Mutating a minibinder against a Diadema gamma-glutamylcyclotransferase-like protein

Target sequence: MEASADDTFLYFGFGSNLLLERIKLKNPTAVFVDVAFLTNYKLCFGNTIGSRWHGGAASIMESEGDTVWGVVWRLKQTDLPSLDDQEGKDEVYNRLQVTVQSQERVKYTCWTYQMIHLIEELPSPQYLLVIRKGAEQNKLPEDYRKWLYSIPDNGYDGDVEILHALDI

Starting binder, 83 residues: VSGKRPVTEAEMRAAVRELVRILKDEGDEERVVELIREFEREHGVYAAHLNLGQRLKAAAAEAGVDVDVQELFAAALPMLDWN

Co-folded model of the target and the binder:
């Protein structure tokens, strides 16, 4: 019978998909697995003109000694093309495989996404709100959550329609 | 993706110059939106959003054109809610 792994894959979310309500908007079968970290990468934000978030979108870049915390989600294997499409695979983000580790030292091999040609841009306050709420919801480490609150924003004060669909 | 043609540097520069000219000299944002759509159909979403958009933003600012480039691209192309 369906073992949790047979027809599924793991996805490591570190941006807006930290928030359950957000990932479920376009990935309704997503299931929480664990909180984990990726070593030797750092969280960054890159320019995405025309973005629904009105600011830089989350990415990761190699950075020795740094750490990115995120959530490990399980999705159906048949949803991988849809997730790729959501991320603009091969045009905006590359899909890559990473090994992340929980605080209990459980290792997960996950797909994740990294922006292809990152030019740093500040995220919008609304985008950071979603990220921060996701981090709080899933109880990412306290020091990491405090650091997320220190990230500067671009001051965008307009409407971000996606937030209307989120209960935050 | 398949079927999208890589843009050359010359084509990119020409596109940026024409878009700035239209914005500065004519103020015809509807025409700019249509040209952005044409560019995306020919060269793909990466070339349109991440390359053309960034270059237009810089060039419009240098030319003193008061336009919200992010809103122009949002009007022209499907909005994206990446990562």
């Amino acid at each position: 019978m369906e073992a949790s792994a047979d027809d599924t894959f793991l996805y490591f979310g570190f941006g807006s998909n930290l928030l359950l309500e957000r990932i479920k908007l376009k990935n309704p079968t997503a299931v929480f697995v664990d909180v984990a970290f990726l070593t030797n990468y750092k969280l960054c934000f890159g320019n995405t003109i025309g973005s629904r978030w009105h600011g830089g979108a989350a990415s990761i870049m190699e950075s020795e000694g740094d750490t990115v915390w995120g959530v490990v989600w399980r999705l159906k294997q048949t949803d991988l093309p849809s997730l790729d499409d959501q991320e603009g695979k091969d045009e905006v983000y590359n899909r890559l495989q990473v090994t992340v580790q929980s605080q209990e030292r459980v290792k997960y091999t996950c797909w994740t996404y990294q922006m292809i040609h990152l030019i740093e841009e500040l995220p919008s306050p609304q985008y950071l709100l979603v990220i921060r709420k996701g981090a709080e919801q899933n109880k990412l480490p306290e020091d990491y959550r405090k650091w997320l609150y220190s990230i500067p924003d671009n001051g965008y004060d307009g409407d971000v329609e996606i937030l209307h669909a989120l209960d935050i | 993706v398949s079927g999208k043609r890589p843009v050359t540097e010359a084509e990119m520069r020409a596109a940026v110059r024409e878009l700035v000219r239209i914005l500065k000299d004519e103020g015809d944002e509807e025409r700019v939106v249509e040209l952005i759509r044409e560019f995306e159909r020919e060269h793909g979403v990466y070339a349109a959003h991440l390359n053309l958009g960034q270059r237009l933003k810089a060039a419009a600012a240098e030319a003193g054109v008061d336009v919200d480039v992010q809103e122009l691209f949002a009007a022209a192309l499907p909005m994206l809610d990446w990562n």

Nothing here was measured; every structure and effect on binding is a computed prediction.

Do V45S and L80F together weaken or strengthen binding?

Prediction: Neither; it stays about steady. Both mutations fall in binder loops, and the model cannot place the binder reliably with or without them. The starting design remains the parent sequence.

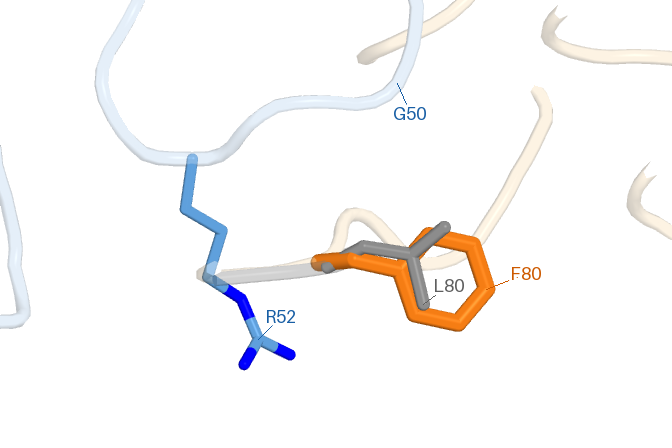
L80F near target G50 and R52, with the old side chain gray, the new one orange and target residues blue. The close-ups each come from a single predicted structure, whose polar contacts are dashed; the discussion ignores those that don't recur across predictions.

If I introduce M79Q and L80F, what happens to binding?

Prediction: Binding increases, and this becomes the parent sequence. The binder now docks convincingly through its C-terminal tail. Its Q79 rests against target G50 and R52, with a backbone hydrogen bond to R52, while F80 pairs its backbone with both. L80F brought no gain alongside V45S, so M79Q may matter, though it is not tested alone.

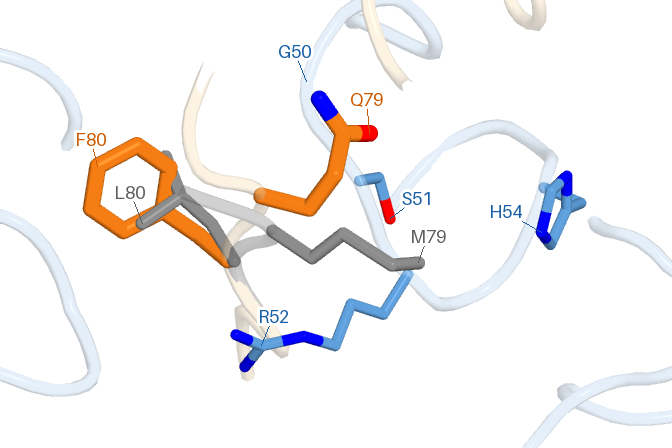
M79Q and L80F with target G50, S51, R52 and H54.

How does W82N affect the thermodynamic favourability of binding?

Prediction: It drops sharply, so the parent sequence stays. In the binder's tail, W82 packs against target G50, S51, A57, E87, V92 and Y93. Small, polar asparagine probably cannot fill the space of that broad ring, and no dependable binding mode remains.

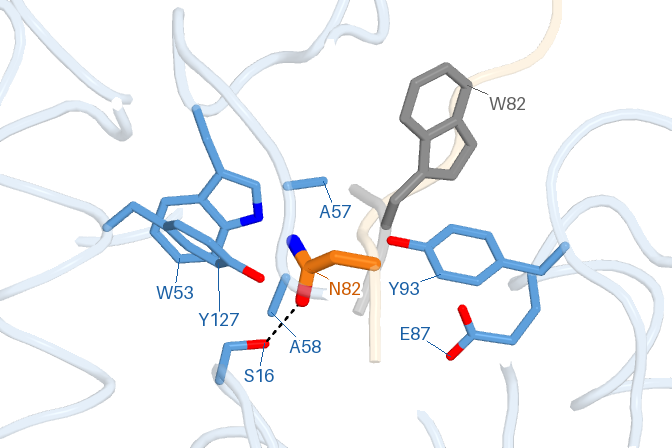
W82N with target W53, A57, E87 and Y93.

Should I prioritize I36L, L77I and N83Q as a set?

Prediction: No; binding falls, and the set is dropped. Binder I36 in helix 2 and L77 in the tail have no consistent target contacts, whereas terminal N83 packs against target F14, E87 and Y93 amid several hydrogen bonds. The mutant's placement is uncertain, and no single mutation can be blamed.

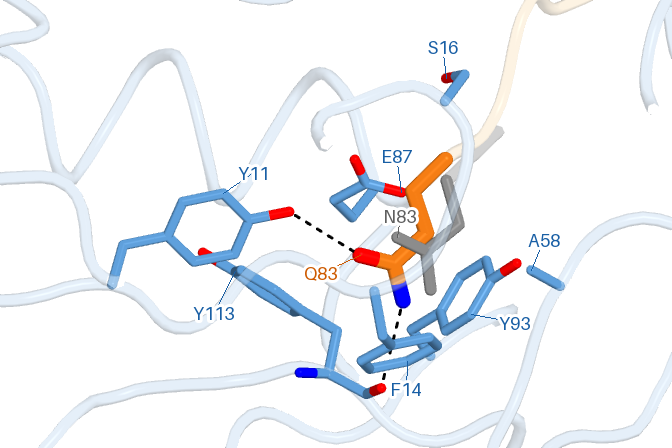
N83Q with target F14, S16, E87 and Y93.

Do L35Q, H49L and N83Q weaken or strengthen binding?

Prediction: They weaken it greatly and are not kept. Besides changing the terminal residue, this step replaces binder H49 in helix 3, which lies against target G50. Binder L35 has no regular target contact, but a polar glutamine there might unsettle helix 2. The model finds no clear docking.

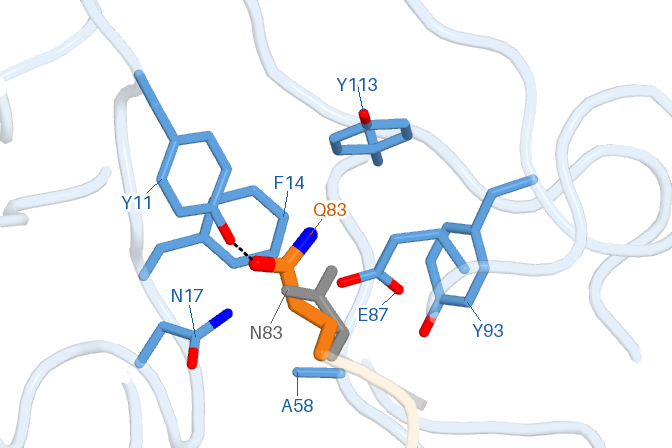
N83Q with target Y11, F14, E87 and Y93.

What happens to binding if I introduce Q70D, F80Y and N83Q?

Prediction: Binding decreases steeply, leaving the parent sequence in place. Binder Q70 in helix 4 rests on target T48 and I49, and F80 bonds through its backbone, which tyrosine could also do in principle. These contacts do not reveal why the complex becomes uncertain.

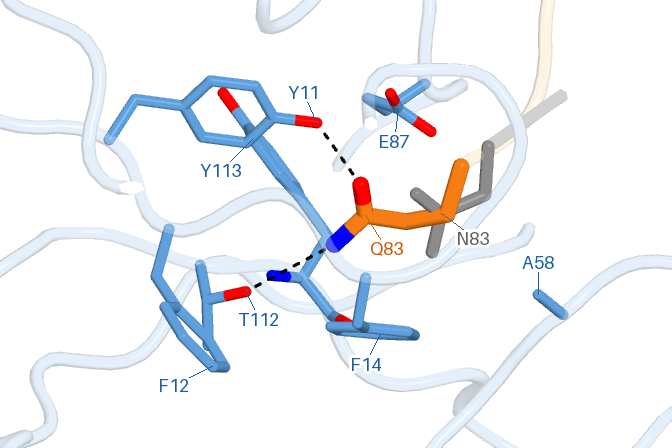
N83Q with target Y11, F14, A58 and Y113.

How is the favourability of binding affected by V45S, L77I and N83Q?

Prediction: It goes up greatly, giving a new parent sequence. Binder Q83, one carbon longer than asparagine, keeps most of the old contacts and trades a hydrogen bond to the backbone of target A58 for bonds to Y11 and the Y113 backbone. Binder S45 now grazes target E91, and I77 brushes target I49 and G50. In helix 3, binder Y46 gains hydrogen bonds with target I49 and E91, and binder L50 shifts from target V92 to I49. All three mutations appeared in earlier sets that brought no gain, so the credit goes to the combination.

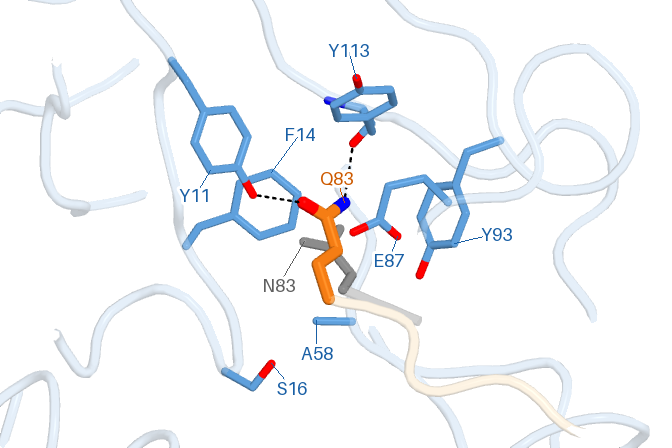
N83Q with target Y11, S16, A58 and Y113.

Should I prioritize E71V?

Prediction: No; binding falls, so the glutamate stays. From helix 4, binder E71 hydrogen-bonds to target H54, which nonpolar valine only skims. The salt bridge from binder K57 to target E121 also disappears. A few new contacts elsewhere apparently do not compensate.

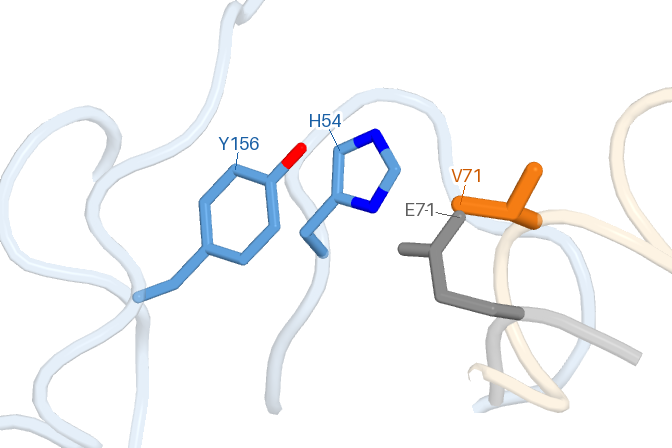
E71V with target H54 and Y156.

Do L50V, K57L and Q83Y strengthen or weaken binding?

Prediction: They weaken it severely and are discarded. In helix 3, valine shortens binder L50, which packs on target N47, I49 and I119, and leucine removes the charge that pairs with target E121. Tyrosine may also crowd the terminal site. Any of these could explain the loss of a credible complex.

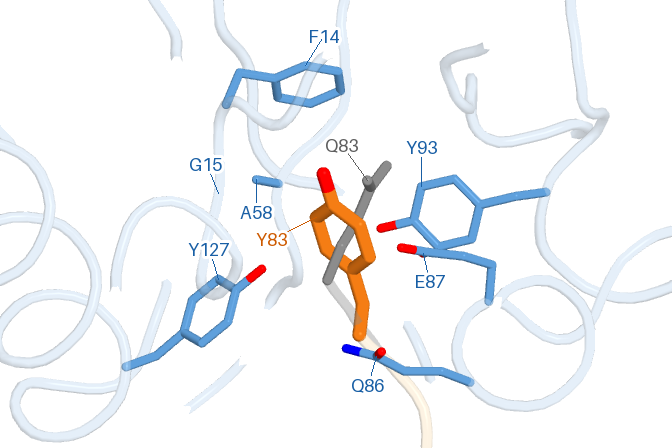
Q83Y with target F14, E87, Y93 and Y127.

Suppose I introduce Y46F, F73H and D81E; what happens to binding?

Prediction: Binding decreases sharply, and the parent sequence stands. Binder Y46 loses the hydroxyl that bonds to the backbone of target I49, and F73 in helix 4, which packs on I49, turns more polar. Glutamate keeps the charge of binder D81 but may fit its salt bridges to target K26 and R52 less well. The docking is too doubtful to separate these effects.

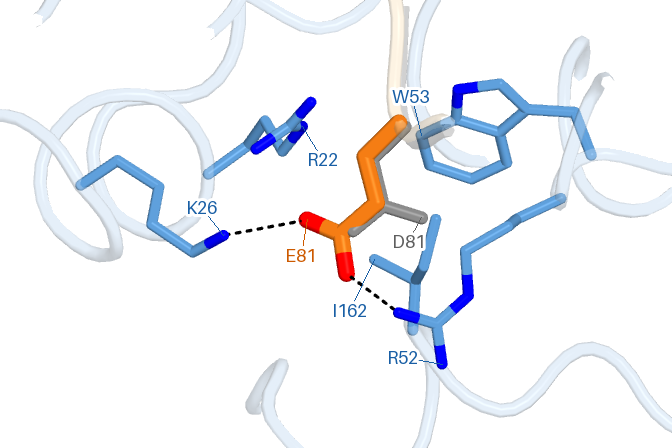
D81E with target R22, K26, R52 and I162.

How do G53L, K57F and E71A affect the favourability of binding?

Prediction: It goes far down, and none is carried forward. Binder G53 in helix 3 lies just against target I49, perhaps leaving no room for leucine. The other mutations remove the groups that bond to target E121 and H54, and the binder has no settled position.

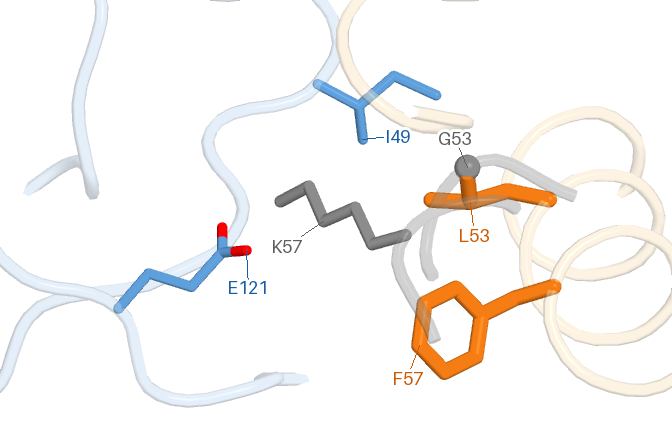
G53L and K57F with target I49 and E121.

Should I prioritize Q83H?

Prediction: No; binding falls a long way, so glutamine is retained. Binder H83 still hydrogen-bonds to target Y11, but loses the bonds to Y127 and the Y113 backbone and the packing on E87. Neighbouring binder W82 loses contact with target R22 and M115. The rigid ring probably seats the tail less well than a flexible amide.

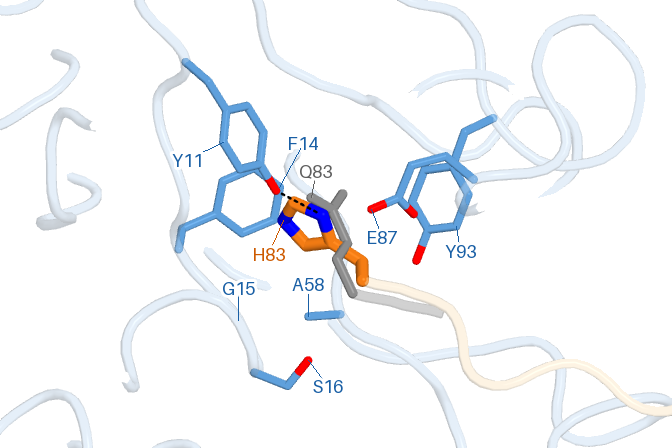
Q83H with target Y11, F14, E87 and Y93.

Does Q70D weaken or strengthen binding?

Prediction: It strengthens it and enters the parent sequence. Binder Q70 only packs on target T48, while the shorter aspartate also hydrogen-bonds to it, plausibly because a carboxylate suits threonine's hydroxyl. Binder K57 gains a bond to T48 too, and W82 a backbone bond to target S16, although binder D81 loses its salt bridge to target R52. The same mutation fared badly with two others in an earlier parent sequence, so context matters.

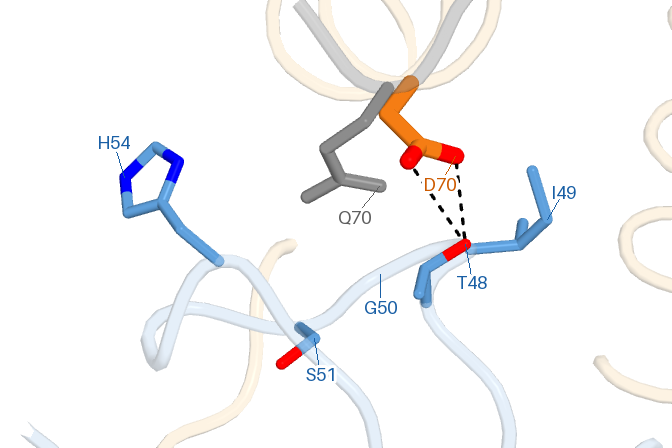
Q70D with target T48, I49 and G50.

What happens to binding when I add L50A, K57Q and E71R?

Prediction: Binding decreases greatly, and the step is rejected. Alanine strips most of the binder side chain that meets target N47, I49 and I119, glutamine cannot form a salt bridge with target E121, and arginine reverses the charge near target H54. No trustworthy arrangement emerges, and the causes are entangled.

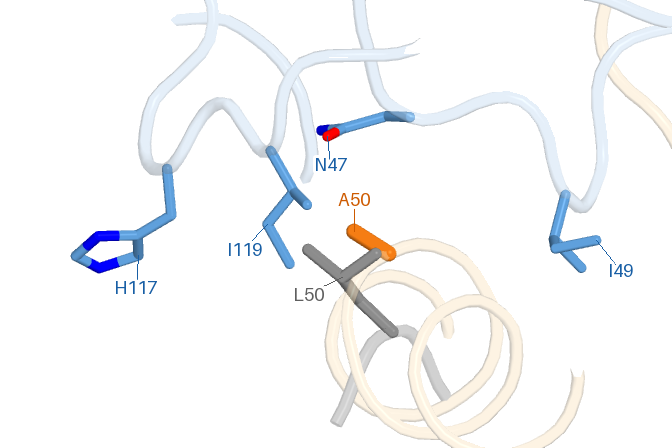
L50A with target N47, I49 and I119.

How is the favourability of binding affected by D70N, F73Y and Q83V?

Prediction: It goes down, so the parent sequence is unchanged. Binder N70 packs on target T48 without the hydrogen bond, while Y73 still meets target I49. Binder V83 keeps its backbone bonds, but its nonpolar side chain cannot bond to target Y11 or Y113. The lost polar contacts are a likely cause, though the shares are unknown.

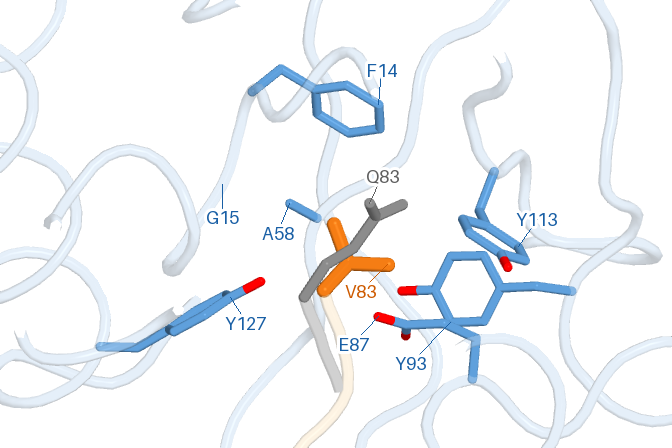
Q83V with target F14, A58, Y93 and Y113.

Should I prioritize V69A, I77K and P78R?

Prediction: No; binding falls heavily, and the set is left behind. Binder V69 in helix 4, and I77 and P78 in the tail, only brush target I49 or G50. Such light contacts hardly explain the unresolved docking; losing proline's rigidity or adding two positive charges might disturb the tail.

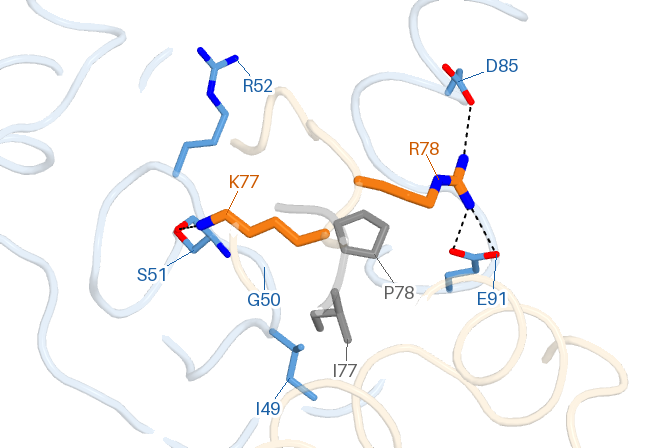
I77K and P78R with target I49, G50 and R52.

Do F73L, I77F and F80I weaken or strengthen binding?

Prediction: They weaken it greatly and are not adopted. Binder F73 loses the ring that lies on target I49, position 77 grows bulkier beside target G50, and a branched isoleucine might distort the backbone pairing at 80. All remain hydrophobic, yet the docking turns unreliable, suggesting that shape matters.

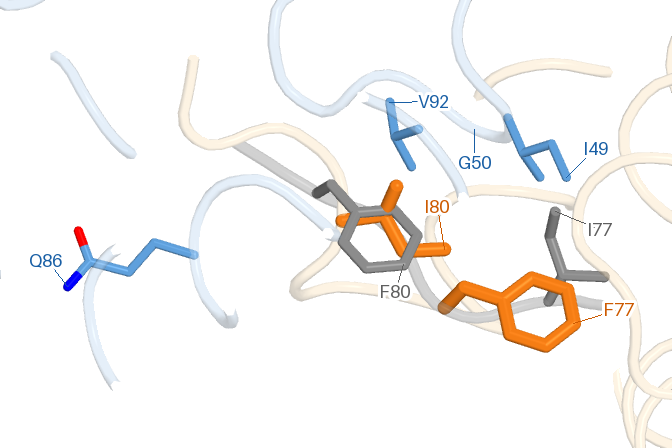
F80I and I77F with target I49, G50 and V92.

If I introduce Y46W, Q79N and W82N, what happens to binding?

Prediction: Binding decreases sharply, with no well-defined complex, and the parent sequence stays. Tryptophan lacks the hydroxyl that binder Y46 offers target I49, and asparagine shortens binder Q79 beside target G50. W82N was very damaging alone, so it is the likeliest cause.

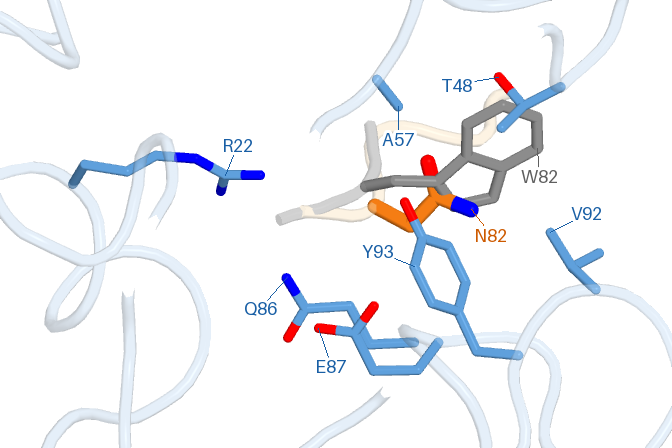
W82N with target A57, E87, V92 and Y93.

The best design overall carries V45S, Q70D, L77I, M79Q, L80F and N83Q. It docks confidently and is predicted to bind far better than the start.

Final sequence: VSGKRPVTEAEMRAAVRELVRILKDEGDEERVVELIREFEREHGSYAAHLNLGQRLKAAAAEAGVDVDVDELFAAAIPQFDWQ

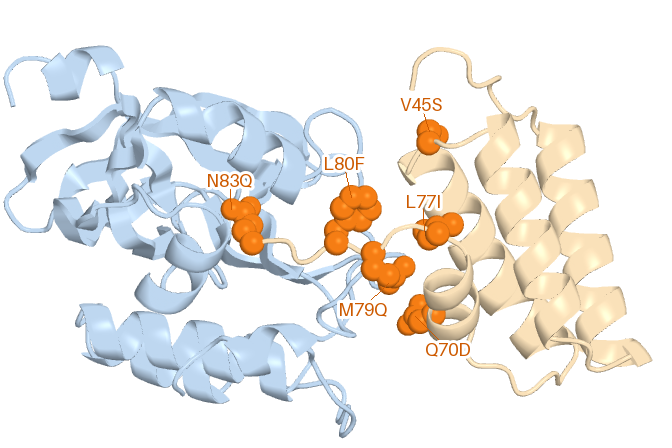
The final complex, with the target pale blue, the binder pale orange and side chains that differ from the start as orange spheres.

What does this target want from a binder?

The predictions favor a tail anchored by a large aromatic ring, W82, against target A57, V92 and Y93, and a terminal glutamine, Q83, reaching target Y11 and Y113. Beside them, binder F80 pairs its backbone with target G50 and R52, and acidic D81 meets target K26.

From the helices, they favor aspartate at binder 70 for target T48 and glutamate at 71 near target H54. With support only from contacts and combined mutations, they also favor binder Y46 with its hydroxyl, hydrophobic L50 and F73 around target I49, and positively charged K57 opposite target E121.

The clearest things to avoid, each predicted to hurt on its own, are asparagine at binder 82, histidine at 83 and valine at 71.